# Substitutions in a minibinder against TsaE

The target is the tRNA threonylcarbamoyladenosine biosynthesis protein TsaE from Verrucomicrobiota.

Target sequence: MDFEGAARRLRAGFVSSSAAEASGFAADFARTLPADFAISLSGDLGTGKTNFVKGIARGLGITETVKSPSFNIFCVYEIPGGGRLAHIDAYRLSSPEAFDNLLVDEVAPPPRILCVEWPEAVEPALPEIGARLKFSIGADGRHCVKLVD

Starting binder sequence: SMIEELLELIKDYFTPTELKVIELNLKFAEEEGEENNGNFLSVFAEALYDFQKKGKSKEEVIEKAREKYGDVVDEDQLEFIEDILEKMEERR

Here is the predicted structure of the unmutated complex.
Amino acid sequence: MDFEGAARRLRAGFVSSSAAEASGFAADFARTLPADFAISLSGDLGTGKTNFVKGIARGLGITETVKSPSFNIFCVYEIPGGGRLAHIDAYRLSSPEAFDNLLVDEVAPPPRILCVEWPEAVEPALPEIGARLKFSIGADGRHCVKLVD
Amino acid sequence: SMIEELLELIKDYFTPTELKVIELNLKFAEEEGEENNGNFLSVFAEALYDFQKKGKSKEEVIEKAREKYGDVVDEDQLEFIEDILEKMEERR
Repeated sequence: MDFEGAARRLRAGFVSSSAAEASGFAADFARTLPADFAISLSGDLGTGKTNFVKGIARGLGITETVKSPSFNIFCVYEIPGGGRLAHIDAYRLSSPEAFDNLLVDEVAPPPRILCVEWPEAVEPALPEIGARLKFSIGADGRHCVKLVD
Repeated sequence: SMIEELLELIKDYFTPTELKVIELNLKFAEEEGEENNGNFLSVFAEALYDFQKKGKSKEEVIEKAREKYGDVVDEDQLEFIEDILEKMEERR
């Protein structure tokens, strides 16, 4: 599967029946990404945003344990072969200025993979986003991830 | 500052990049919760002392902190400390 194939599936809405299915797709998607790429993940609590980032990390070959959201709003992981994954949970950030103060480019300079959960309050401070993903739960209880422009 | 003192205690276990990320997370927490951050940083300092100087296991240190300080630190804060200690154990 190449990036255009993964993007096409996401634009149509990728529906999953389990956390493992969703993170497995995320791993496949991650393997298609260029070295410098940013993803925003929007959606309500419990819709699978962090599970998707765990899949991305696995697809990049990261073996360090990626943990559930906690005290950390900003985590950085080394990618085997070069570059870094920066994972930011912006839920507790109240402004674009709060995002700027994280100094992302200092600790994860381009080329890097950036994943920002809860991007809405910090949108003006984000770099160019290559994939905007929206997470939802359908009426049947299944999780959906949709690429929106 | 207490953050600088904490970073000095752990510096030999982490890369400069890792130390900077730890610093940024601690500074953000300090800005968001001024009153409770003094308690958290003190608990973290005691945990590091128990781990490094008294030779306590990660599990002993976290359980003591939960029992003694559970009314002033929450489980997310304890998880942060535990993650740091876990990495220090792996890198001894």

All structures here are predicted, and the binding outcomes are computed from them rather than measured.

## Phe28Arg + Gln77Glu

What happens when binder positions 28 and 77 become charged?

Result: Predicted affinity is lower than for the starting binder, which remains the working design. Phe28 originally rests against target Ile73, Arg92 and Leu93, and Gln77 against target Phe71. The mutant cannot be placed reliably. Arginine may be repelled by Arg92, but neither substitution is tested alone.

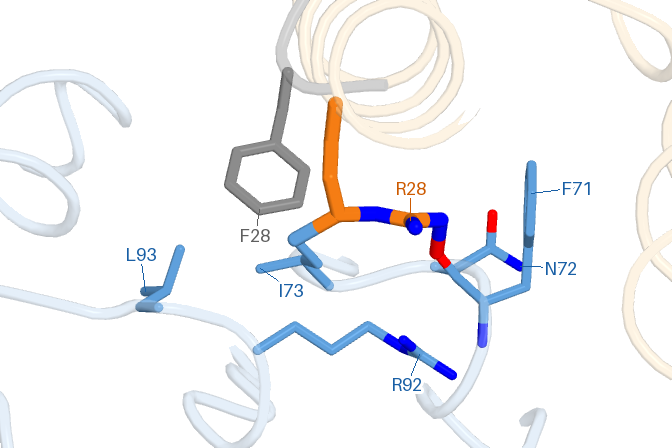
Phe28Arg near target Ile73, Arg92 and Leu93, with the old side chain gray, the new one orange and target residues blue. The close-ups each come from a single predicted structure, whose polar contacts are dashed; the text follows the consensus of the predictions, so the two can differ.

## Asp83Ala

How does the binder respond when Asp83 is trimmed to alanine?

Result: The mutant has lower predicted affinity. Asp83 forms a salt bridge with target Lys67, which a methyl group cannot do. The mutant's binding position is uncertain, but losing this charge pair is a likely cause.

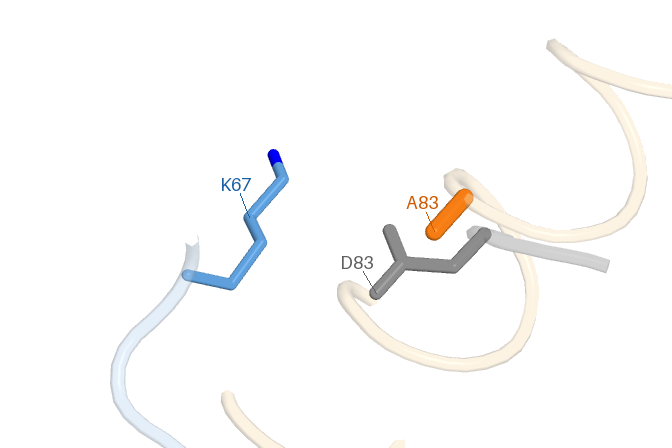
Asp83Ala with target Lys67.

## Asn25Glu + Ala29Leu

What do glutamate at 25 and leucine at 29 do in the binder's second helix?

Result: They lower predicted affinity. Asn25 hydrogen-bonds to target Asn72 and the backbone of Ile73 and Phe74, while Ala29 touches target Phe71. No dependable arrangement emerges for the mutant. Glutamate lacks asparagine's hydrogen-bond donor and leucine needs more room, so either could be responsible.

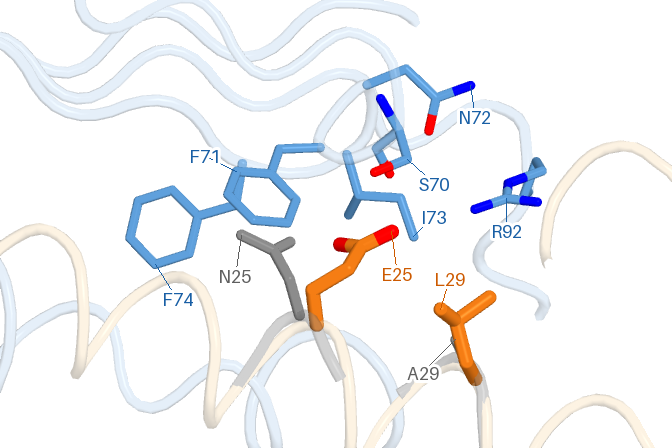
Asn25Glu + Ala29Leu with target Phe71, Asn72, Ile73 and Phe74.

## Leu24Phe + Phe40Ile

What if binder position 24 takes an aromatic ring and position 40 an aliphatic chain?

Result: Predicted affinity falls. In the working design, Leu24 meets target Phe74, and Phe40, in the third helix, meets target Phe71. The new contacts are unresolved. Both substitutions stay hydrophobic, which suggests that shape matters at one or both sites.

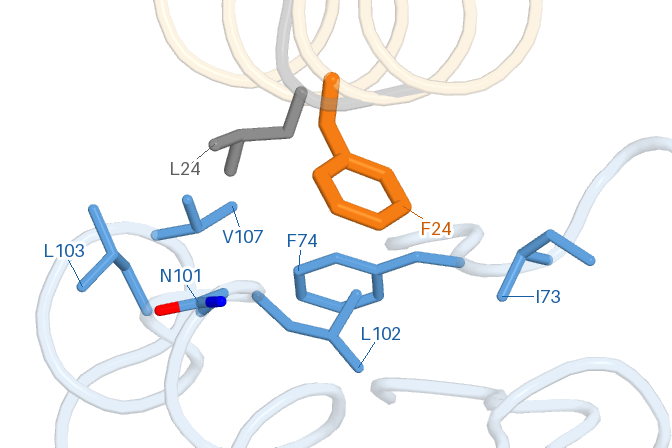
Leu24Phe among target Phe74, Leu102, Leu103 and Val107.

## Phe40Leu + Asp76Met

How does a binder with leucine at 40 and methionine at 76 compare?

Result: Its predicted affinity is lower. Phe40 lies against target Phe71, whereas Asp76 only grazes target Ser70 and Phe71. The mutant's complex is too uncertain to interpret. Like the previous mutant, it lacks the ring at 40, a possible shared cause.

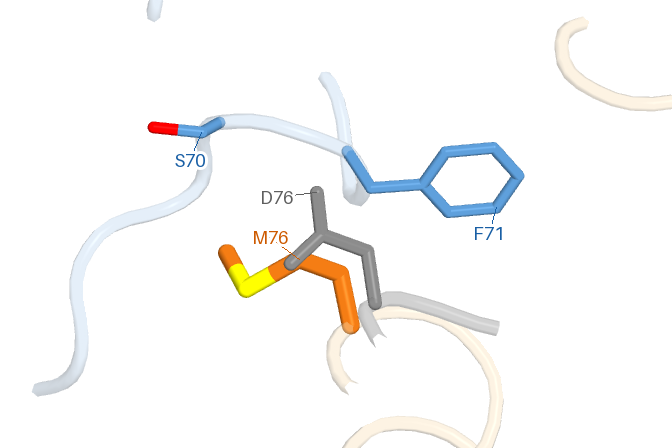
Asp76Met beside target Ser70 and Phe71.

## Gln77Glu + Lys87Leu

What follows from glutamate at 77 and leucine at 87 in the binder's fifth helix?

Result: Predicted affinity comes out lower. Gln77 contacts target Phe71, and Lys87 makes a salt bridge with target Glu64. With no trustworthy model of the mutant, the explanation is an inference: leucine cannot keep that bridge, and glutamate may sit poorly against a nonpolar ring.

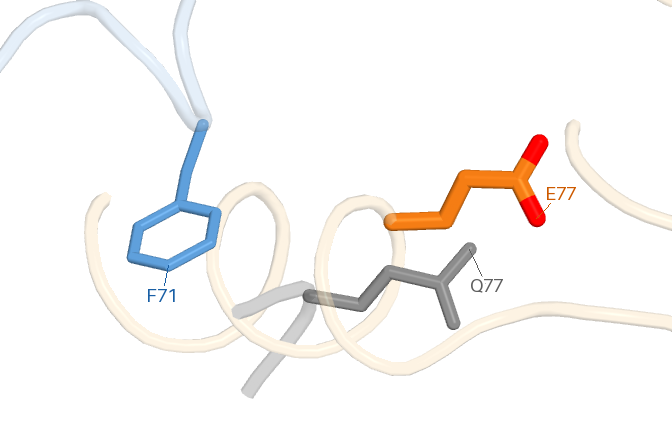
Gln77Glu next to target Phe71.

## Leu24Tyr

How does tyrosine fare in place of the binder's Leu24?

Result: It gives lower predicted affinity. Leucine nestles against target Phe74, but tyrosine's contacts cannot be established. Together with the mutant containing Leu24Phe, this suggests that an aromatic ring is too bulky or rigid here.

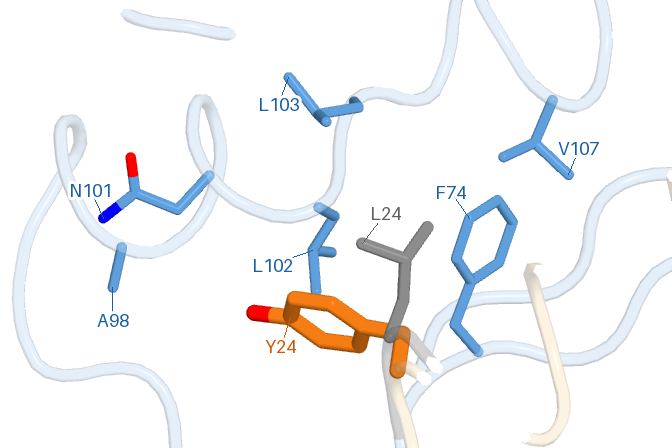
Leu24Tyr with target Phe74, Leu102, Leu103 and Val107.

## Asp83Asn + Lys87Glu

What is the effect of neutralizing binder position 83 and reversing the charge at 87?

Result: Predicted affinity is lower, so the working design is still the starting binder. Asp83 and Lys87 pair with target Lys67 and Glu64, respectively. Although the mutant's placement is unclear, asparagine cannot form a salt bridge, and Glu87 would be expected to repel Glu64.

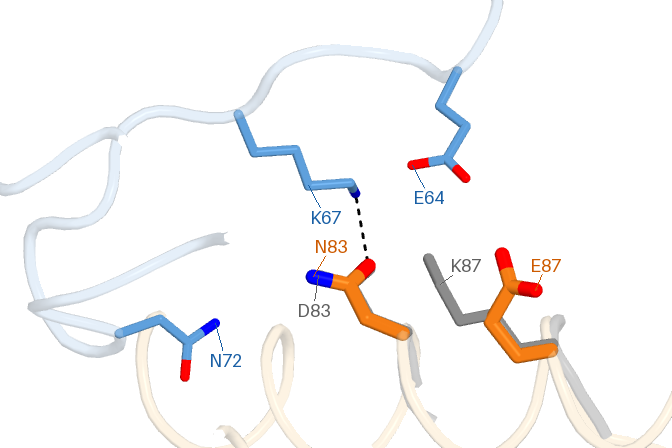
Asp83Asn + Lys87Glu with target Glu64 and Lys67.

## Lys20Arg + Lys27Arg

What happens when the binder's lysines at 20 and 27 become arginines?

Result: Predicted affinity is much higher, and this mutant becomes the working design. Lys20 touches target Val107; Arg20 keeps that contact and adds packing and a salt bridge with target Glu106. Binder Val21 and Asn25 also gain packing against target Phe74, as does binder Leu24 against target Leu103.

Position 27 has no consistent target contact before or after. Arginine's longer reach and broad charged group at 20 offer a plausible explanation, although this pair does not separate the contributions.

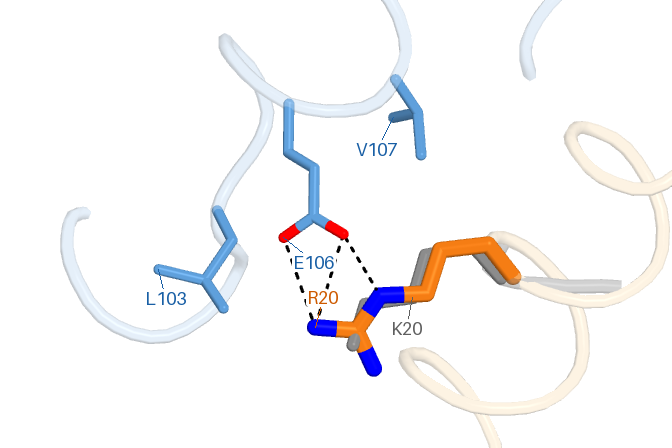
Lys20Arg with target Leu103, Glu106 and Val107.

## Phe40Arg + Phe80Leu

What comes of exchanging the binder's rings at 40 and 80 for arginine and leucine?

Result: Predicted affinity drops far below that of the working design. Both phenylalanines press against target Phe71, and Phe80 also meets target Asn72. Arg40 makes no lasting contact, and Leu80 only brushes Asn72. Binder Asn25, Leu26 and Asp76 also lose packing with target Phe74, Phe71 and Ser70, respectively, suggesting that the whole patch loosens.

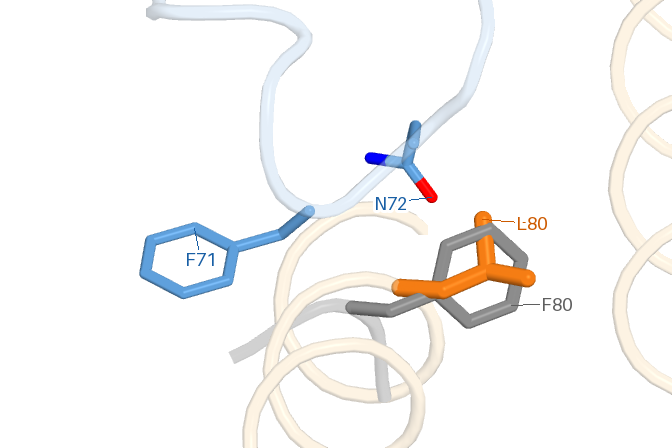
Phe80Leu beside target Phe71 and Asn72.

## Asn25His + Phe80Tyr

How do histidine at 25 and tyrosine at 80 affect the binder?

Result: The pair has much lower predicted affinity. Asn25 and Phe80 both contact target Asn72 in the working design, but their replacements cannot be located with confidence. Histidine may not reproduce asparagine's hydrogen bonds to the target backbone, or tyrosine's hydroxyl may crowd the site.

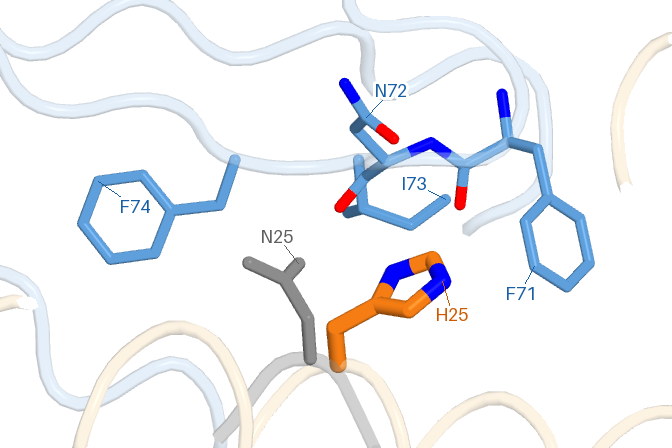
Asn25His with target Phe71, Asn72, Ile73 and Phe74.

## Arg20Gln

What if the binder's Arg20 becomes glutamine?

Result: Predicted affinity is far lower. Arg20 lies along target Glu106 and Val107, forming a salt bridge with the glutamate. The mutant has no reliable bound structure, but glutamine is shorter and neutral. Because Arg27 remains, this result supports a specific role for arginine at 20.

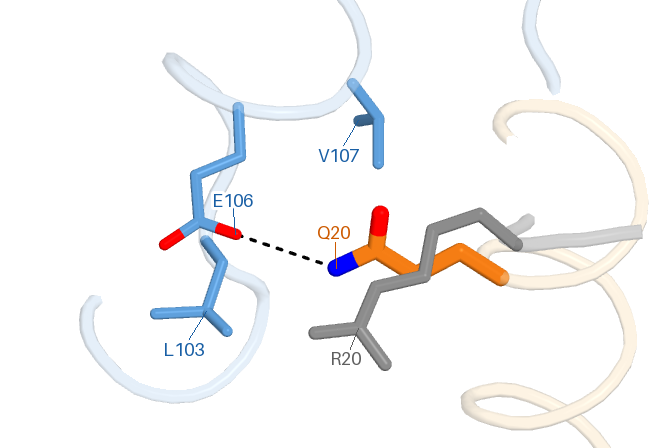
Arg20Gln near target Leu103, Glu106 and Val107.

## Val21Leu

How does leucine compare with valine at binder position 21?

Result: Leucine sharply lowers predicted affinity. Val21 fits among target Phe74, Val76 and Val107. Leucine's contacts remain unknown, but its extra carbon and different branching may overfill a snug hydrophobic site.

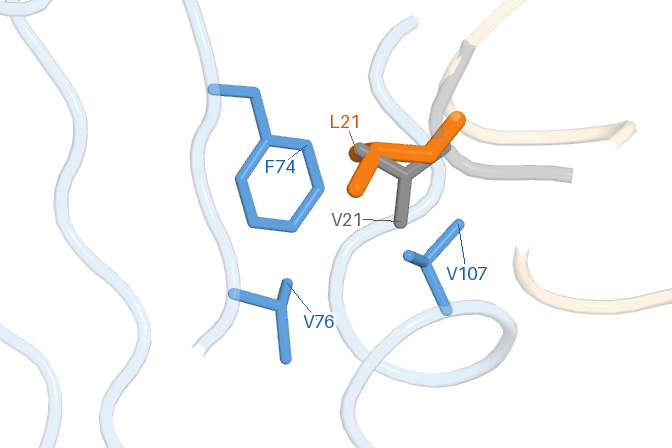
Val21Leu among target Phe74, Val76 and Val107.

## Gln77Met

What does methionine do in place of the binder's Gln77?

Result: Predicted affinity is higher, and Met77 joins the working design. Both side chains contact target Phe71, so the contacts alone do not explain the gain. Flexible, nonpolar methionine probably suits the ring better than an amide does. That would also fit the lower predicted affinity of both mutants containing Gln77Glu, though each carries another substitution.

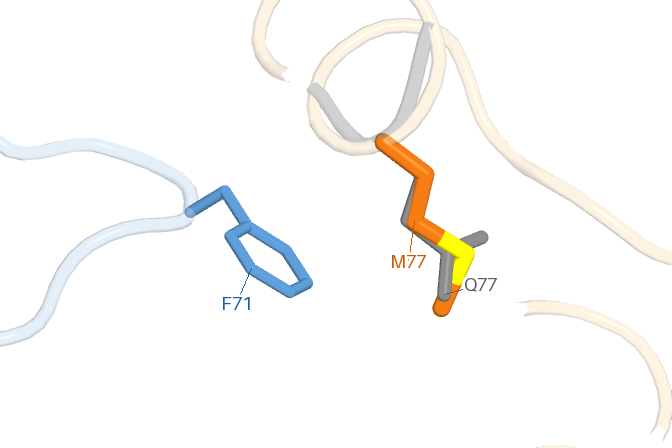
Gln77Met beside target Phe71.

## Thr17Met + Asn37Phe

How does the binder fare with methionine at 17 and phenylalanine at 37?

Result: The mutant has higher predicted affinity, and both substitutions are kept. Thr17 touches and hydrogen-bonds to target Arg84. Met17 gives up that bond but spreads across target Val76, Glu78 and Arg84. Neither residue at 37 contacts the target consistently, and the salt bridge to target Arg92 passes from binder Glu32 to Glu34. Broader packing at 17 may contribute, but neither substitution is isolated.

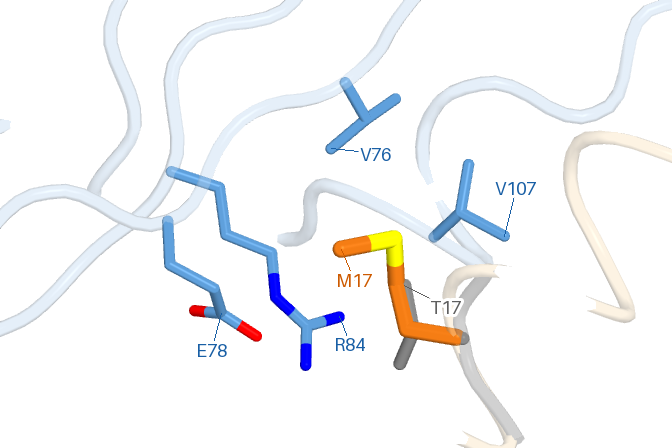
Thr17Met with target Val76, Glu78 and Arg84.

## What does this target want from a binder?

The best design overall carries Thr17Met + Lys20Arg + Lys27Arg + Asn37Phe + Gln77Met. Its predicted affinity is much higher than the starting binder's, and its interface is modelled with confidence.

Final binder sequence: SMIEELLELIKDYFTPMELRVIELNLRFAEEEGEENFGNFLSVFAEALYDFQKKGKSKEEVIEKAREKYGDVVDEDMLEFIEDILEKMEERR

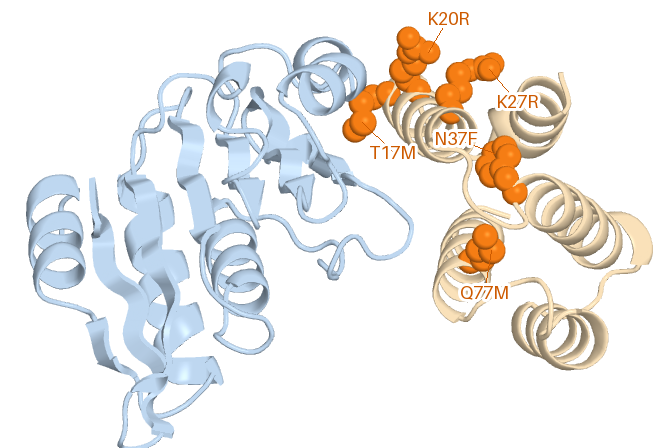
The final complex, with the target pale blue, the binder pale orange and side chains that differ from the start as orange spheres.

Along the binder's second helix, the predictions favor arginine at 20 for target Glu106, with compact valine at 21 and leucine at 24 against target Phe74. They also favor keeping Asn25 for its hydrogen bonds to the target backbone and Phe28 for hydrophobic packing, with methionine at 17, although these positions are tested only in paired substitutions.

Around target Phe71, the favored surface is largely nonpolar: binder Met77, alongside Leu26, Ala29, Phe40 and Phe80. Complementary charges complete the interface, with binder Asp83 facing target Lys67 and binder Lys87 facing target Glu64.

The predictions argue against glutamine at 20, leucine at 21, tyrosine at 24 and removing the charge at 83. Paired substitutions add caution about replacing Asn25, Lys87 or the interface phenylalanines, and about placing glutamate at 77.